The starting design is an 83-residue minibinder that lays its third and fourth helices against a largely helical patch on a TetR-family transcriptional regulator from Actinomycetes.

Target sequence: MSVTRDDIVREAVELLKQDGLDALSLRKLAARLKITAPTLYWHVANKRELLDLVAEELVRAQRETQLPEPPPGQPWWDWLRLRLWDMFDALITIRDAPRVLAGNRPRLESLSHIDQTLKTLMDAGLPPADAQQALFTLGSYVVGSAIEWQAEADRAREGIGIDAEVVTAIKSGEFPHIEIAMRGVNEQPPEATFGFGLDLLIDALRARYAPDHDRDTPLSVES

Starting design: MDYKEEYDFLLELFKKSPKMVKFLKRIRKKFKHDKQFEMFLKAAYFNFKNSLDTMSPKELEDFFKRQFKRRFGYDFDDDDDDD

Predicted complex (target, then binder):
Amino acid sequence: MSVTRDDIVREAVELLKQDGLDALSLRKLAARLKITAPTLYWHVANKRELLDLVAEELVRAQRETQLPEPPPGQPWWDWLRLRLWDMFDALITIRDAPRVLAGNRPRLESLSHIDQTLKTLMDAGLPPADAQQALFTLGSYVVGSAIEWQAEADRAREGIGIDAEVVTAIKSGEFPHIEIAMRGVNEQPPEATFGFGLDLLIDALRARYAPDHDRDTPLSVES
Amino acid sequence: MDYKEEYDFLLELFKKSPKMVKFLKRIRKKFKHDKQFEMFLKAAYFNFKNSLDTMSPKELEDFFKRQFKRRFGYDFDDDDDDD
Repeated sequence: MSVTRDDIVREAVELLKQDGLDALSLRKLAARLKITAPTLYWHVANKRELLDLVAEELVRAQRETQLPEPPPGQPWWDWLRLRLWDMFDALITIRDAPRVLAGNRPRLESLSHIDQTLKTLMDAGLPPADAQQALFTLGSYVVGSAIEWQAEADRAREGIGIDAEVVTAIKSGEFPHIEIAMRGVNEQPPEATFGFGLDLLIDALRARYAPDHDRDTPLSVES
Repeated sequence: MDYKEEYDFLLELFKKSPKMVKFLKRIRKKFKHDKQFEMFLKAAYFNFKNSLDTMSPKELEDFFKRQFKRRFGYDFDDDDDDD
């Protein structure tokens, strides 16, 4: 019986999709693979390491569906914006994926992709430390936003609404700024809040590091 | 066609929505040779295949339409005359 690390990771991803993060255990994984716990431990020492391997697999698989660098004529900020949207979209479609990515450490398999992304930002004019900090900031925003999104989506699927006492308090007029703000957000598409924050971050990066003529190229309609 | 498997999957997934099937055929024709379109379909295939246990076809349809509009600026309802 020749179970590889890749086999273990693929099965762990299937278990995550099917039963969620809280049901993901080394014991259940060994049972699904029809191997012993000692055999599994030869490949994966603990749940934290398993989660890091699963996180790498989720990122790797999603990355293979994307262009590695901006296509000709696409400014780096639009390319980055779309990549981060793609990451957000992927994370919210796989059960508990953002919880798996939160706090993970990149493994060897991700270094080439990370290095290429840093190169793209440095070529765009970001100093090396700024490029690293920008990626961390953007990644944290995407993962945190995806966690919040899935938490609300899970509540909706379970029929869990806002506490009736909270709804009553808001309708009383005692908290008028909450009431007005909630009404405004409820009139927006479901993804609008993520897009709002992403645009703030990307627009700030563009404003700080892009020459004025490059800043206008993808927004030709601004005449 | 470098995305035949992905496209056929989406057609099967949305087969009970005639408007969505019409939309898929329209965007395939319009963006047939666009590399960004190919990558978009590959990403959708990966994501939706992984979501079948947690998201309904209707949820995935709405998600696809929003993703496509965001990426290509082409709205499901644009030029849709509901003939």

The binder's third helix runs past target Ala61, Thr65, Thr93 and Lys17. Its fourth helix pairs arginines 66, 70 and 71 with target Glu191, Asp89 and Asp86, respectively. Every structure and outcome here is computed, not measured. Each mutant changes the running best, initially this design, and replaces it only by scoring above it.

## Mutant 1

What happens when the binder takes Asn50Phe and Arg70Gln?

Prediction: Affinity falls sharply, and no reliable pose emerges. Asn50 hydrogen-bonds to target Lys17, while Arg70 lies against Trp85 and forms a salt bridge with Asp89. Phenylalanine cannot supply that hydrogen bond, nor glutamine that charge, so either change could be responsible.

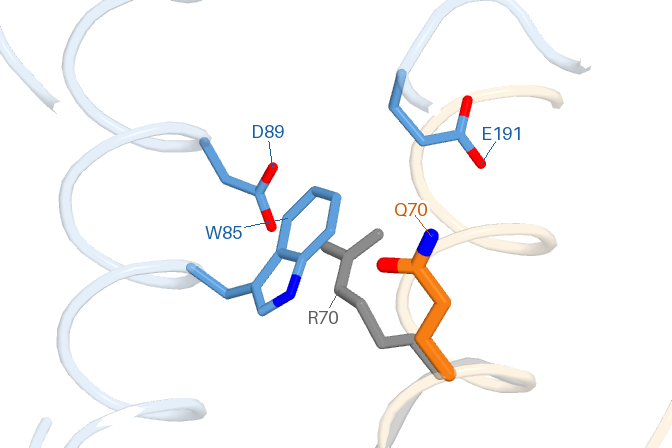
Arg70Gln, overlaid on the earlier design's pose near Trp85, Asp89 and Glu191, with the old side chain gray, the new one orange and target residues blue. Only one of the repeated predictions is pictured each time, with dashes for its possible hydrogen bonds; only those that persist from model to model count as bonds in the text.

## Mutant 2

How do Gln36Ala and Phe46Val fare?

Prediction: The mutant scores about level with the running best. Gln36 only grazes target Leu67 and Pro71, and alanine makes no lasting contact. Valine gives up Phe46's contact with Ala61 and just brushes Thr65, while binder Ser51 loses its packing on Thr93. The aromatic ring seems dispensable.

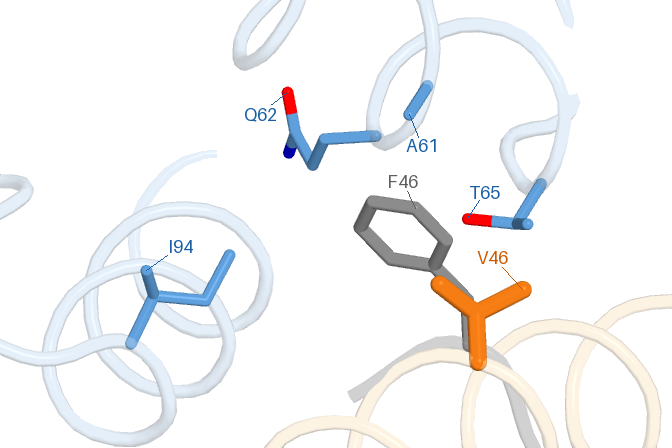
Phe46Val beside target Ala61 and Thr65.

## Mutant 3

What about Asn47Ser with Asn50Asp?

Prediction: Affinity is lower, and the pose is uncertain. In the running best, Asn47 rests on target Ala90 and Thr93, and Asn50 on Lys17 and Ile94. Serine may be too short, or aspartate's charge costly beside nonpolar Ile94.

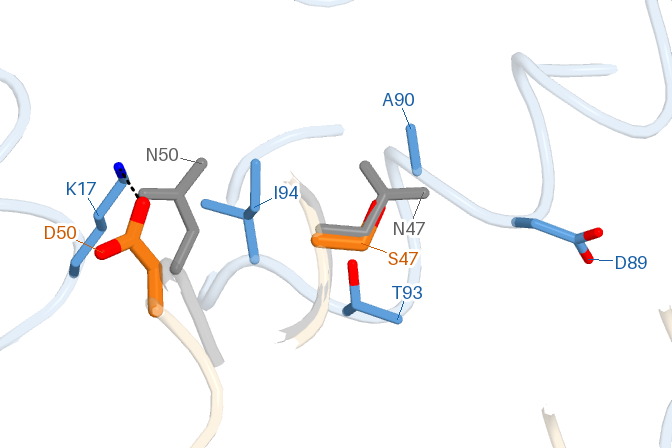
Asn47Ser and Asn50Asp near target Lys17, Ala90, Thr93 and Ile94.

## Mutant 4

And if the pair is Asn47Asp and Asn50Asp?

Prediction: This also scores below the running best, without a dependable pose. Aspartate keeps asparagine's size, so charge is a plausible culprit: target Asp89 is nearby, and pairing with Lys17 may not compensate.

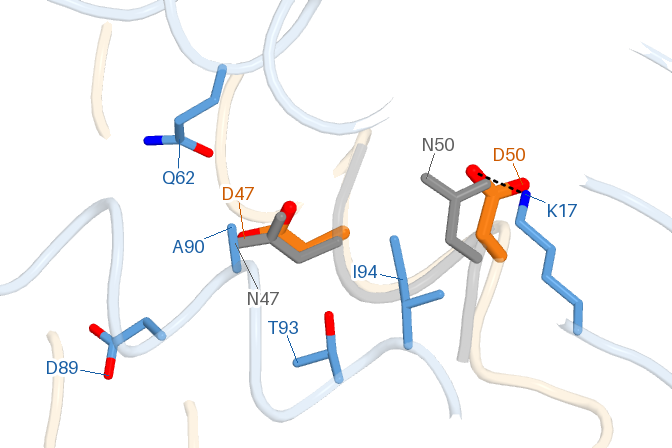
Asn47Asp and Asn50Asp near target Lys17, Asp89 and Thr93.

## Mutant 5

Where do Ala43Gln and Ser51Ala take the design?

Prediction: Affinity rises, making this the running best. Ala43 touches target Thr65, whereas the longer glutamine reaches Asp86 and hydrogen-bonds to it. Ala51 stays against Thr93 but lacks serine's hydrogen bond to its backbone. The new link to Asp86 may outweigh that loss.

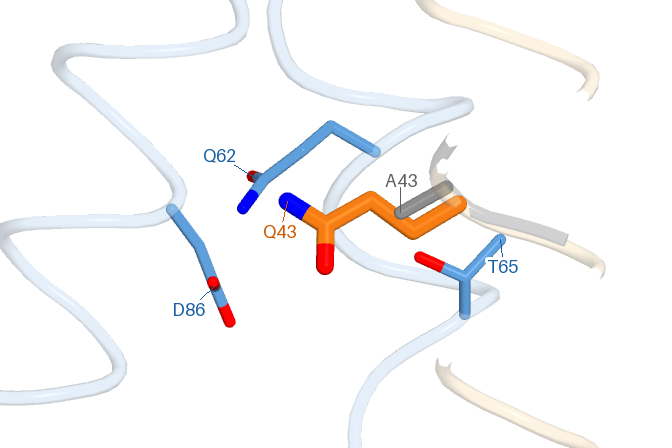
Ala43Gln with target Thr65 and Asp86.

## Mutant 6

What follows from Gln43Arg and Asp62His?

Prediction: Affinity is much higher, and both changes carry forward into the new running best. Arg43 turns the hydrogen bond with target Asp86 into a salt bridge and also bonds to Thr65's backbone. His62 hydrogen-bonds to Glu191, where aspartate had no stable contact. Binder Phe63 leaves Asp89 and Thr93 and gains Trp149. Both changes make the binder less negative, which plausibly suits this acidic surface.

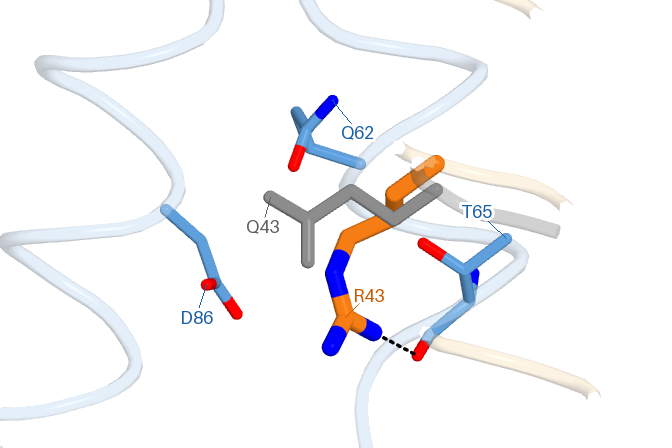
Gln43Arg with target Thr65 and Asp86.

## Mutant 7

What do Arg43Gln and Asp75Thr do?

Prediction: The mutant scores far below the running best. Gln43 hydrogen-bonds to target Asp86 but loses the salt bridge and the hold on Thr65. Binder position 75, in a loop, has no lasting target contact either way, so losing arginine is the likelier cause.

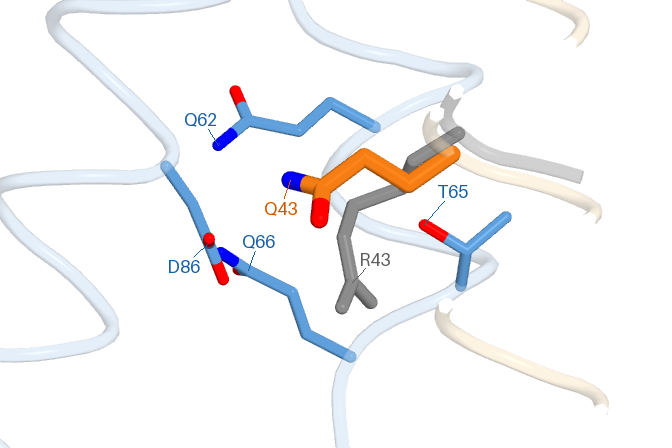
Arg43Gln between target Thr65 and Asp86.

## Mutant 8

Suppose Arg43Gln comes with Gln67Arg?

Prediction: The pair is computed to be strongly unfavorable. Gln43 keeps target Thr65 but releases Asp86. Arg67 bridges to Asp86, abandoning glutamine's hydrogen bond to Asp89, and binder Arg70 slips off Leu82. Apparently the charge's placement matters, since the overall charge is unchanged.

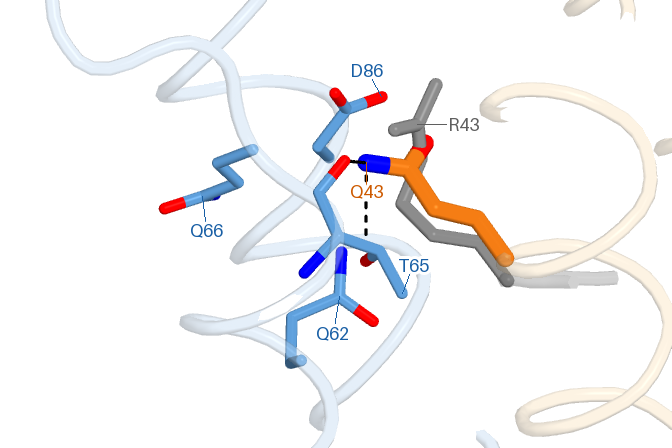
Arg43Gln near target Thr65, Gln66 and Asp86.

## Mutant 9

How does the binder respond to Met39Thr, Arg66Thr and Arg71Leu?

Prediction: Affinity falls steeply, with no trustworthy pose. Met39 lies along target Thr65, Gln66 and Leu67, which threonine may be too short to cover. The other changes remove the charges paired with Glu191 and Asp86. Their separate effects cannot be untangled here.

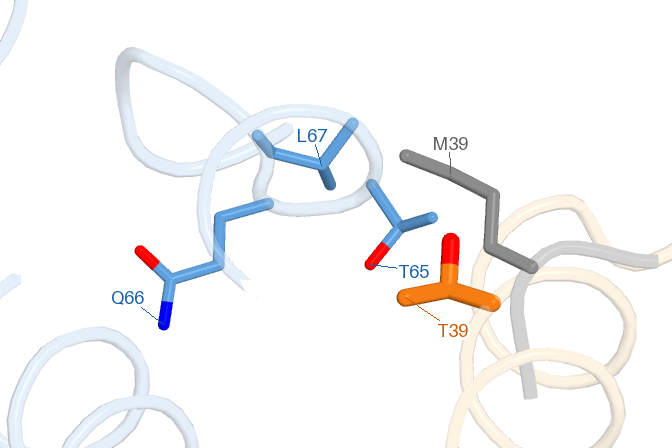
Met39Thr beside target Thr65, Gln66 and Leu67.

## Mutant 10

What is the effect of Lys42Gln, Phe63Trp and Arg71Gln?

Prediction: Together they greatly impair binding. Binder position 42 only skims target Thr65 in either form. Trp63 retains Ile92 and Trp149 and adds Phe88 and Glu191, but Gln71 loses the Asp86 salt bridge and scarcely reaches Leu82. Extra aromatic contact does not rescue the mutant, perhaps because the lost charge matters more.

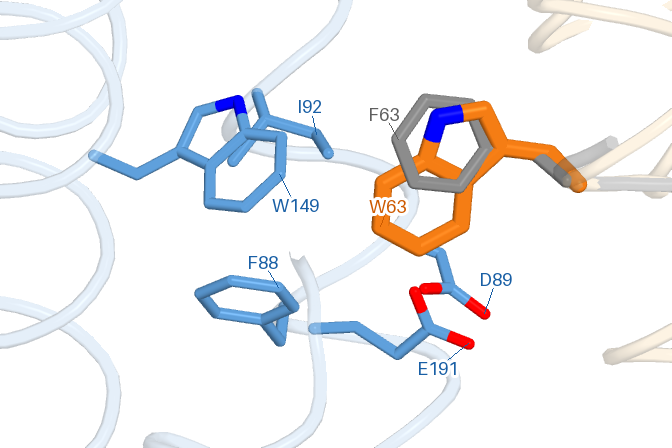
Phe63Trp among target Phe88, Ile92, Trp149 and Glu191.

## Mutant 11

What if the changes are Arg43Gln and Arg66Gln?

Prediction: Affinity is lower. Gln43 retains only a hydrogen bond to target Asp86. Gln66 loses arginine's packing on Pro189 and its salt bridge with Glu191. The drop is milder than with Arg43Gln in mutant 7, hinting that Arg66 contributes little.

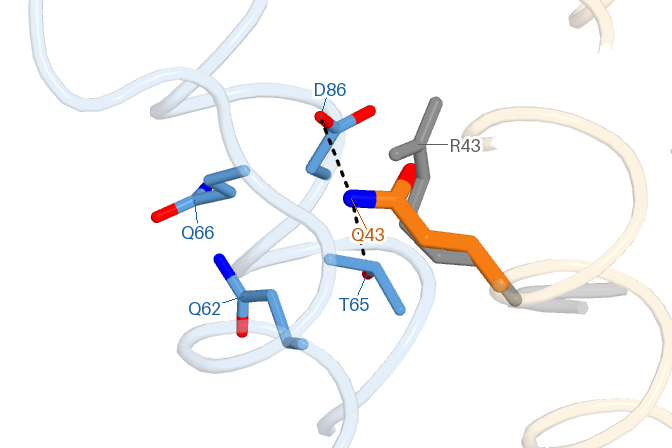
Arg43Gln facing target Thr65 and Asp86.

## Mutant 12

Where do Arg43His and Asn47Thr land?

Prediction: They score far below the running best. His43 touches target Asp86 without a salt bridge, and Thr47 keeps Ala90 but loses Thr93. Some contacts form along the binder's third helix, yet Phe63 leaves Ile92 and Trp149, and Gln67 loses its bond to Asp89. The fourth helix may be seated less well.

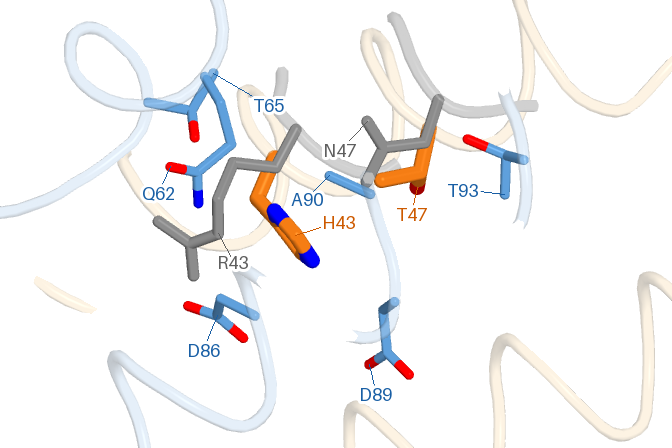
Arg43His and Asn47Thr near target Asp86, Ala90 and Thr93.

## Mutant 13

And Arg43Gln together with Arg71His?

Prediction: Affinity drops heavily. Gln43 hydrogen-bonds to target Thr65 and His71 to Asp86, but neither forms a salt bridge. Binder Arg70 also loses its bridge to Asp89, while Met39 leaves Leu67 and Met55 leaves Ile92. Hydrogen bonds seem poor substitutes for charge pairs here.

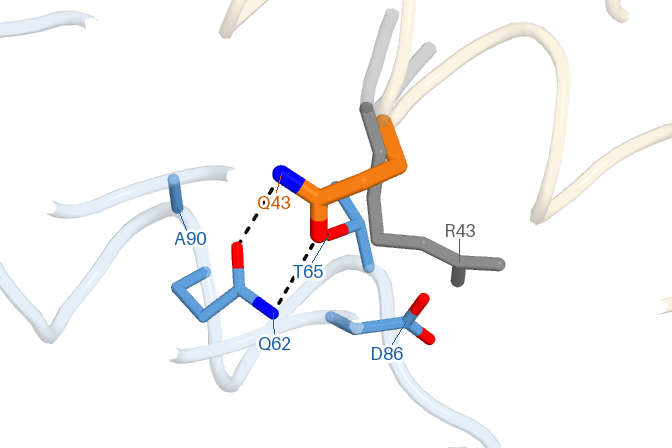
Arg43Gln near target Thr65 and Asp86.

## Mutant 14

What comes of Arg43His with Phe46Trp?

Prediction: The combination is computed to be highly unfavorable. His43 touches target Thr65 and Asp86 and hydrogen-bonds to Thr65, but, being shorter and mostly neutral, makes no salt bridge. Trp46 rests on Ala61 as phenylalanine does, gaining no partner for its bulk.

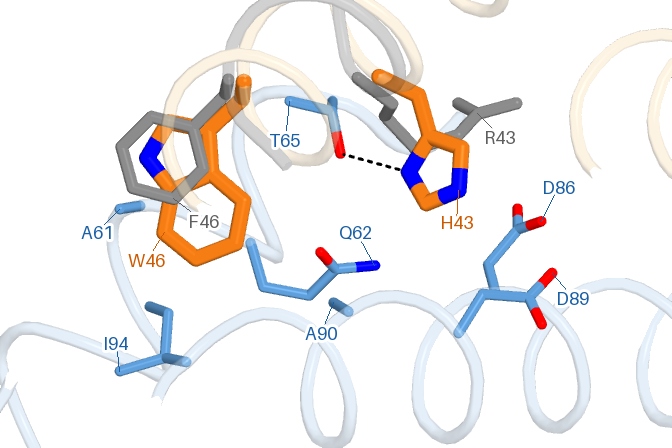
Arg43His and Phe46Trp near target Ala61, Thr65 and Asp86.

## Mutant 15

How do Asn47Thr and Arg66Thr compare with the running best?

Prediction: Affinity is much lower. Thr47 again holds target Ala90 without Thr93, and Thr66 loses Pro189 and hardly reaches Glu191. Given mutant 11, position 47 is a reasonable suspect, although branched threonine also tends to destabilize helices at either site.

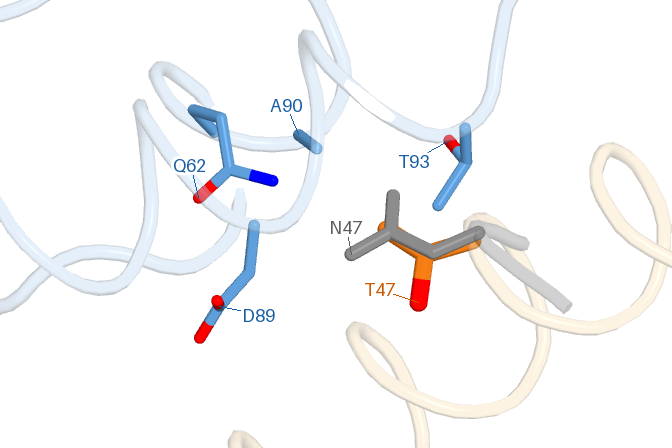
Asn47Thr beside target Ala90 and Thr93.

## Mutant 16

What about Asn47Ser paired with Asp83Tyr?

Prediction: The mutant scores below the running best. Ser47 keeps target Thr93 but loses Ala90, while the binder's last residue makes no persistent contact in either form. This suggests that asparagine's value lies in spanning both neighbors.

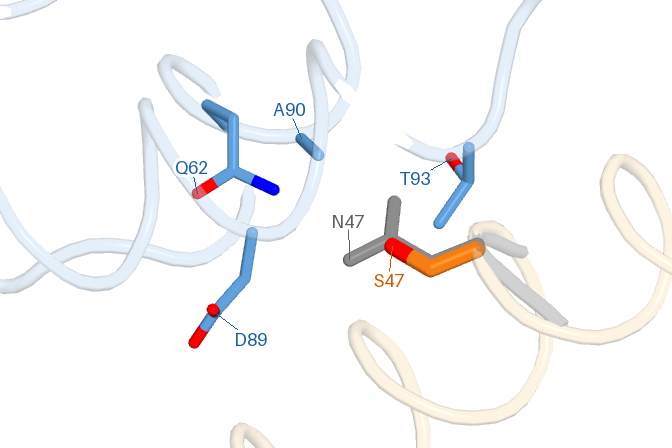
Asn47Ser beside target Ala90 and Thr93.

## Mutant 17

What happens with Met55Tyr and Arg70Trp?

Prediction: Affinity falls sharply, and the pose is unresolved. Met55 nestles against target Ile92 and Trp149, while Arg70 lies along Leu82 and Trp85 and pairs with Asp89. Rigid rings may fit poorly where these flexible chains sit, and tryptophan cannot replace the charge.

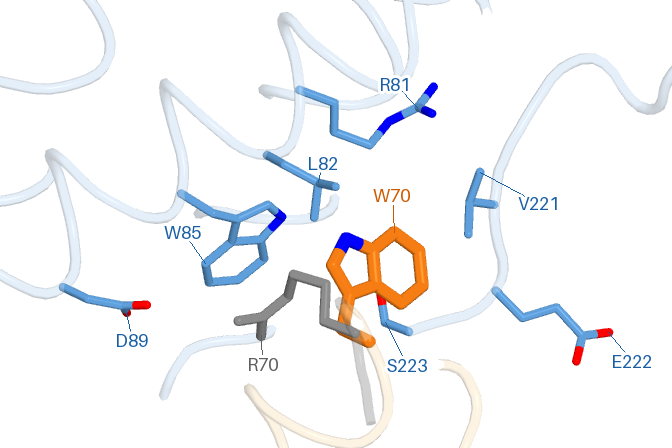
Arg70Trp, overlaid on the earlier design's pose near target Leu82, Trp85 and Asp89.

## Mutant 18

What results from Met39Leu, Phe46Ile and Arg66Gln?

Prediction: The trio improves binding and becomes the running best. Leu39 keeps target Thr65 and Leu67 but drops Gln66, Ile46 stays on Ala61, and binder Asn50 gains Thr93. The binder's Gln66 gives up Pro189 and the Glu191 salt bridge. Compact aliphatic chains may seat the helix better, but the contacts do not clearly explain the gain.

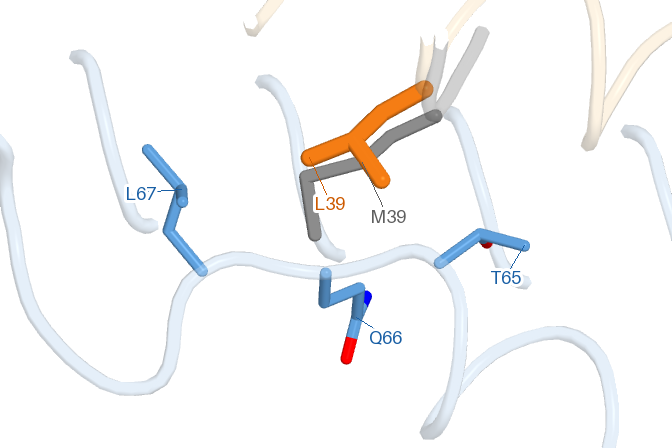
Met39Leu beside target Thr65, Gln66 and Leu67.

## What the target wants

Mutant 18 is the overall best, with a confidently modelled interface and predicted affinity far above the start. It carries Met39Leu, Ala43Arg, Phe46Ile, Ser51Ala, Asp62His and Arg66Gln.

Final design: MDYKEEYDFLLELFKKSPKMVKFLKRIRKKFKHDKQFELFLKRAYINFKNALDTMSPKELEHFFKQQFKRRFGYDFDDDDDDD

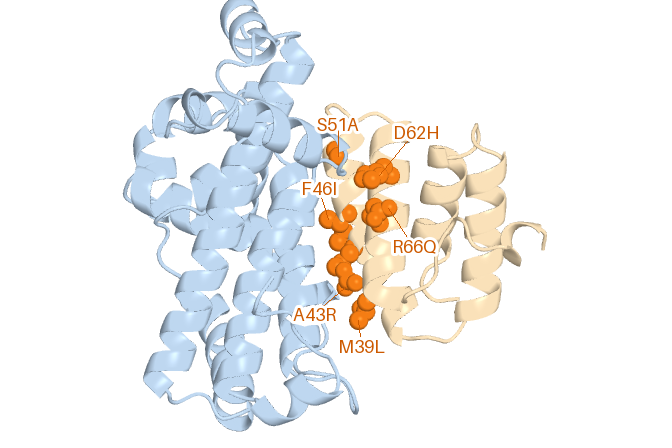
The final complex, with the target pale blue, the binder pale orange and side chains that differ from the start as orange spheres.

The predictions favor arginines at binder positions 43 and 71 against target Asp86, and at 70 against Asp89, with Gln67 alongside. Arg43, which also holds Thr65's backbone, has the strongest support. Near target Glu191, His62 supplies a hydrogen bond and Arg66 is dispensable.

They also favor asparagines at binder positions 47 and 50, covering target Ala90, Thr93, Ile94 and Lys17. Moderately sized nonpolar residues complete the interface: Leu39 on target Thr65 and Leu67, Ile46 on Ala61, Ala51 on Thr93, and Met55 and Phe63 on Ile92 and Trp149.

Because changes come in groups, individual attributions remain inferences. Still, the predictions argue against neutralizing the arginines facing Asp86 and Asp89, putting serine, threonine or aspartate at 47, replacing Asn50 with aspartate, or adding larger aromatic side chains at the positions tried.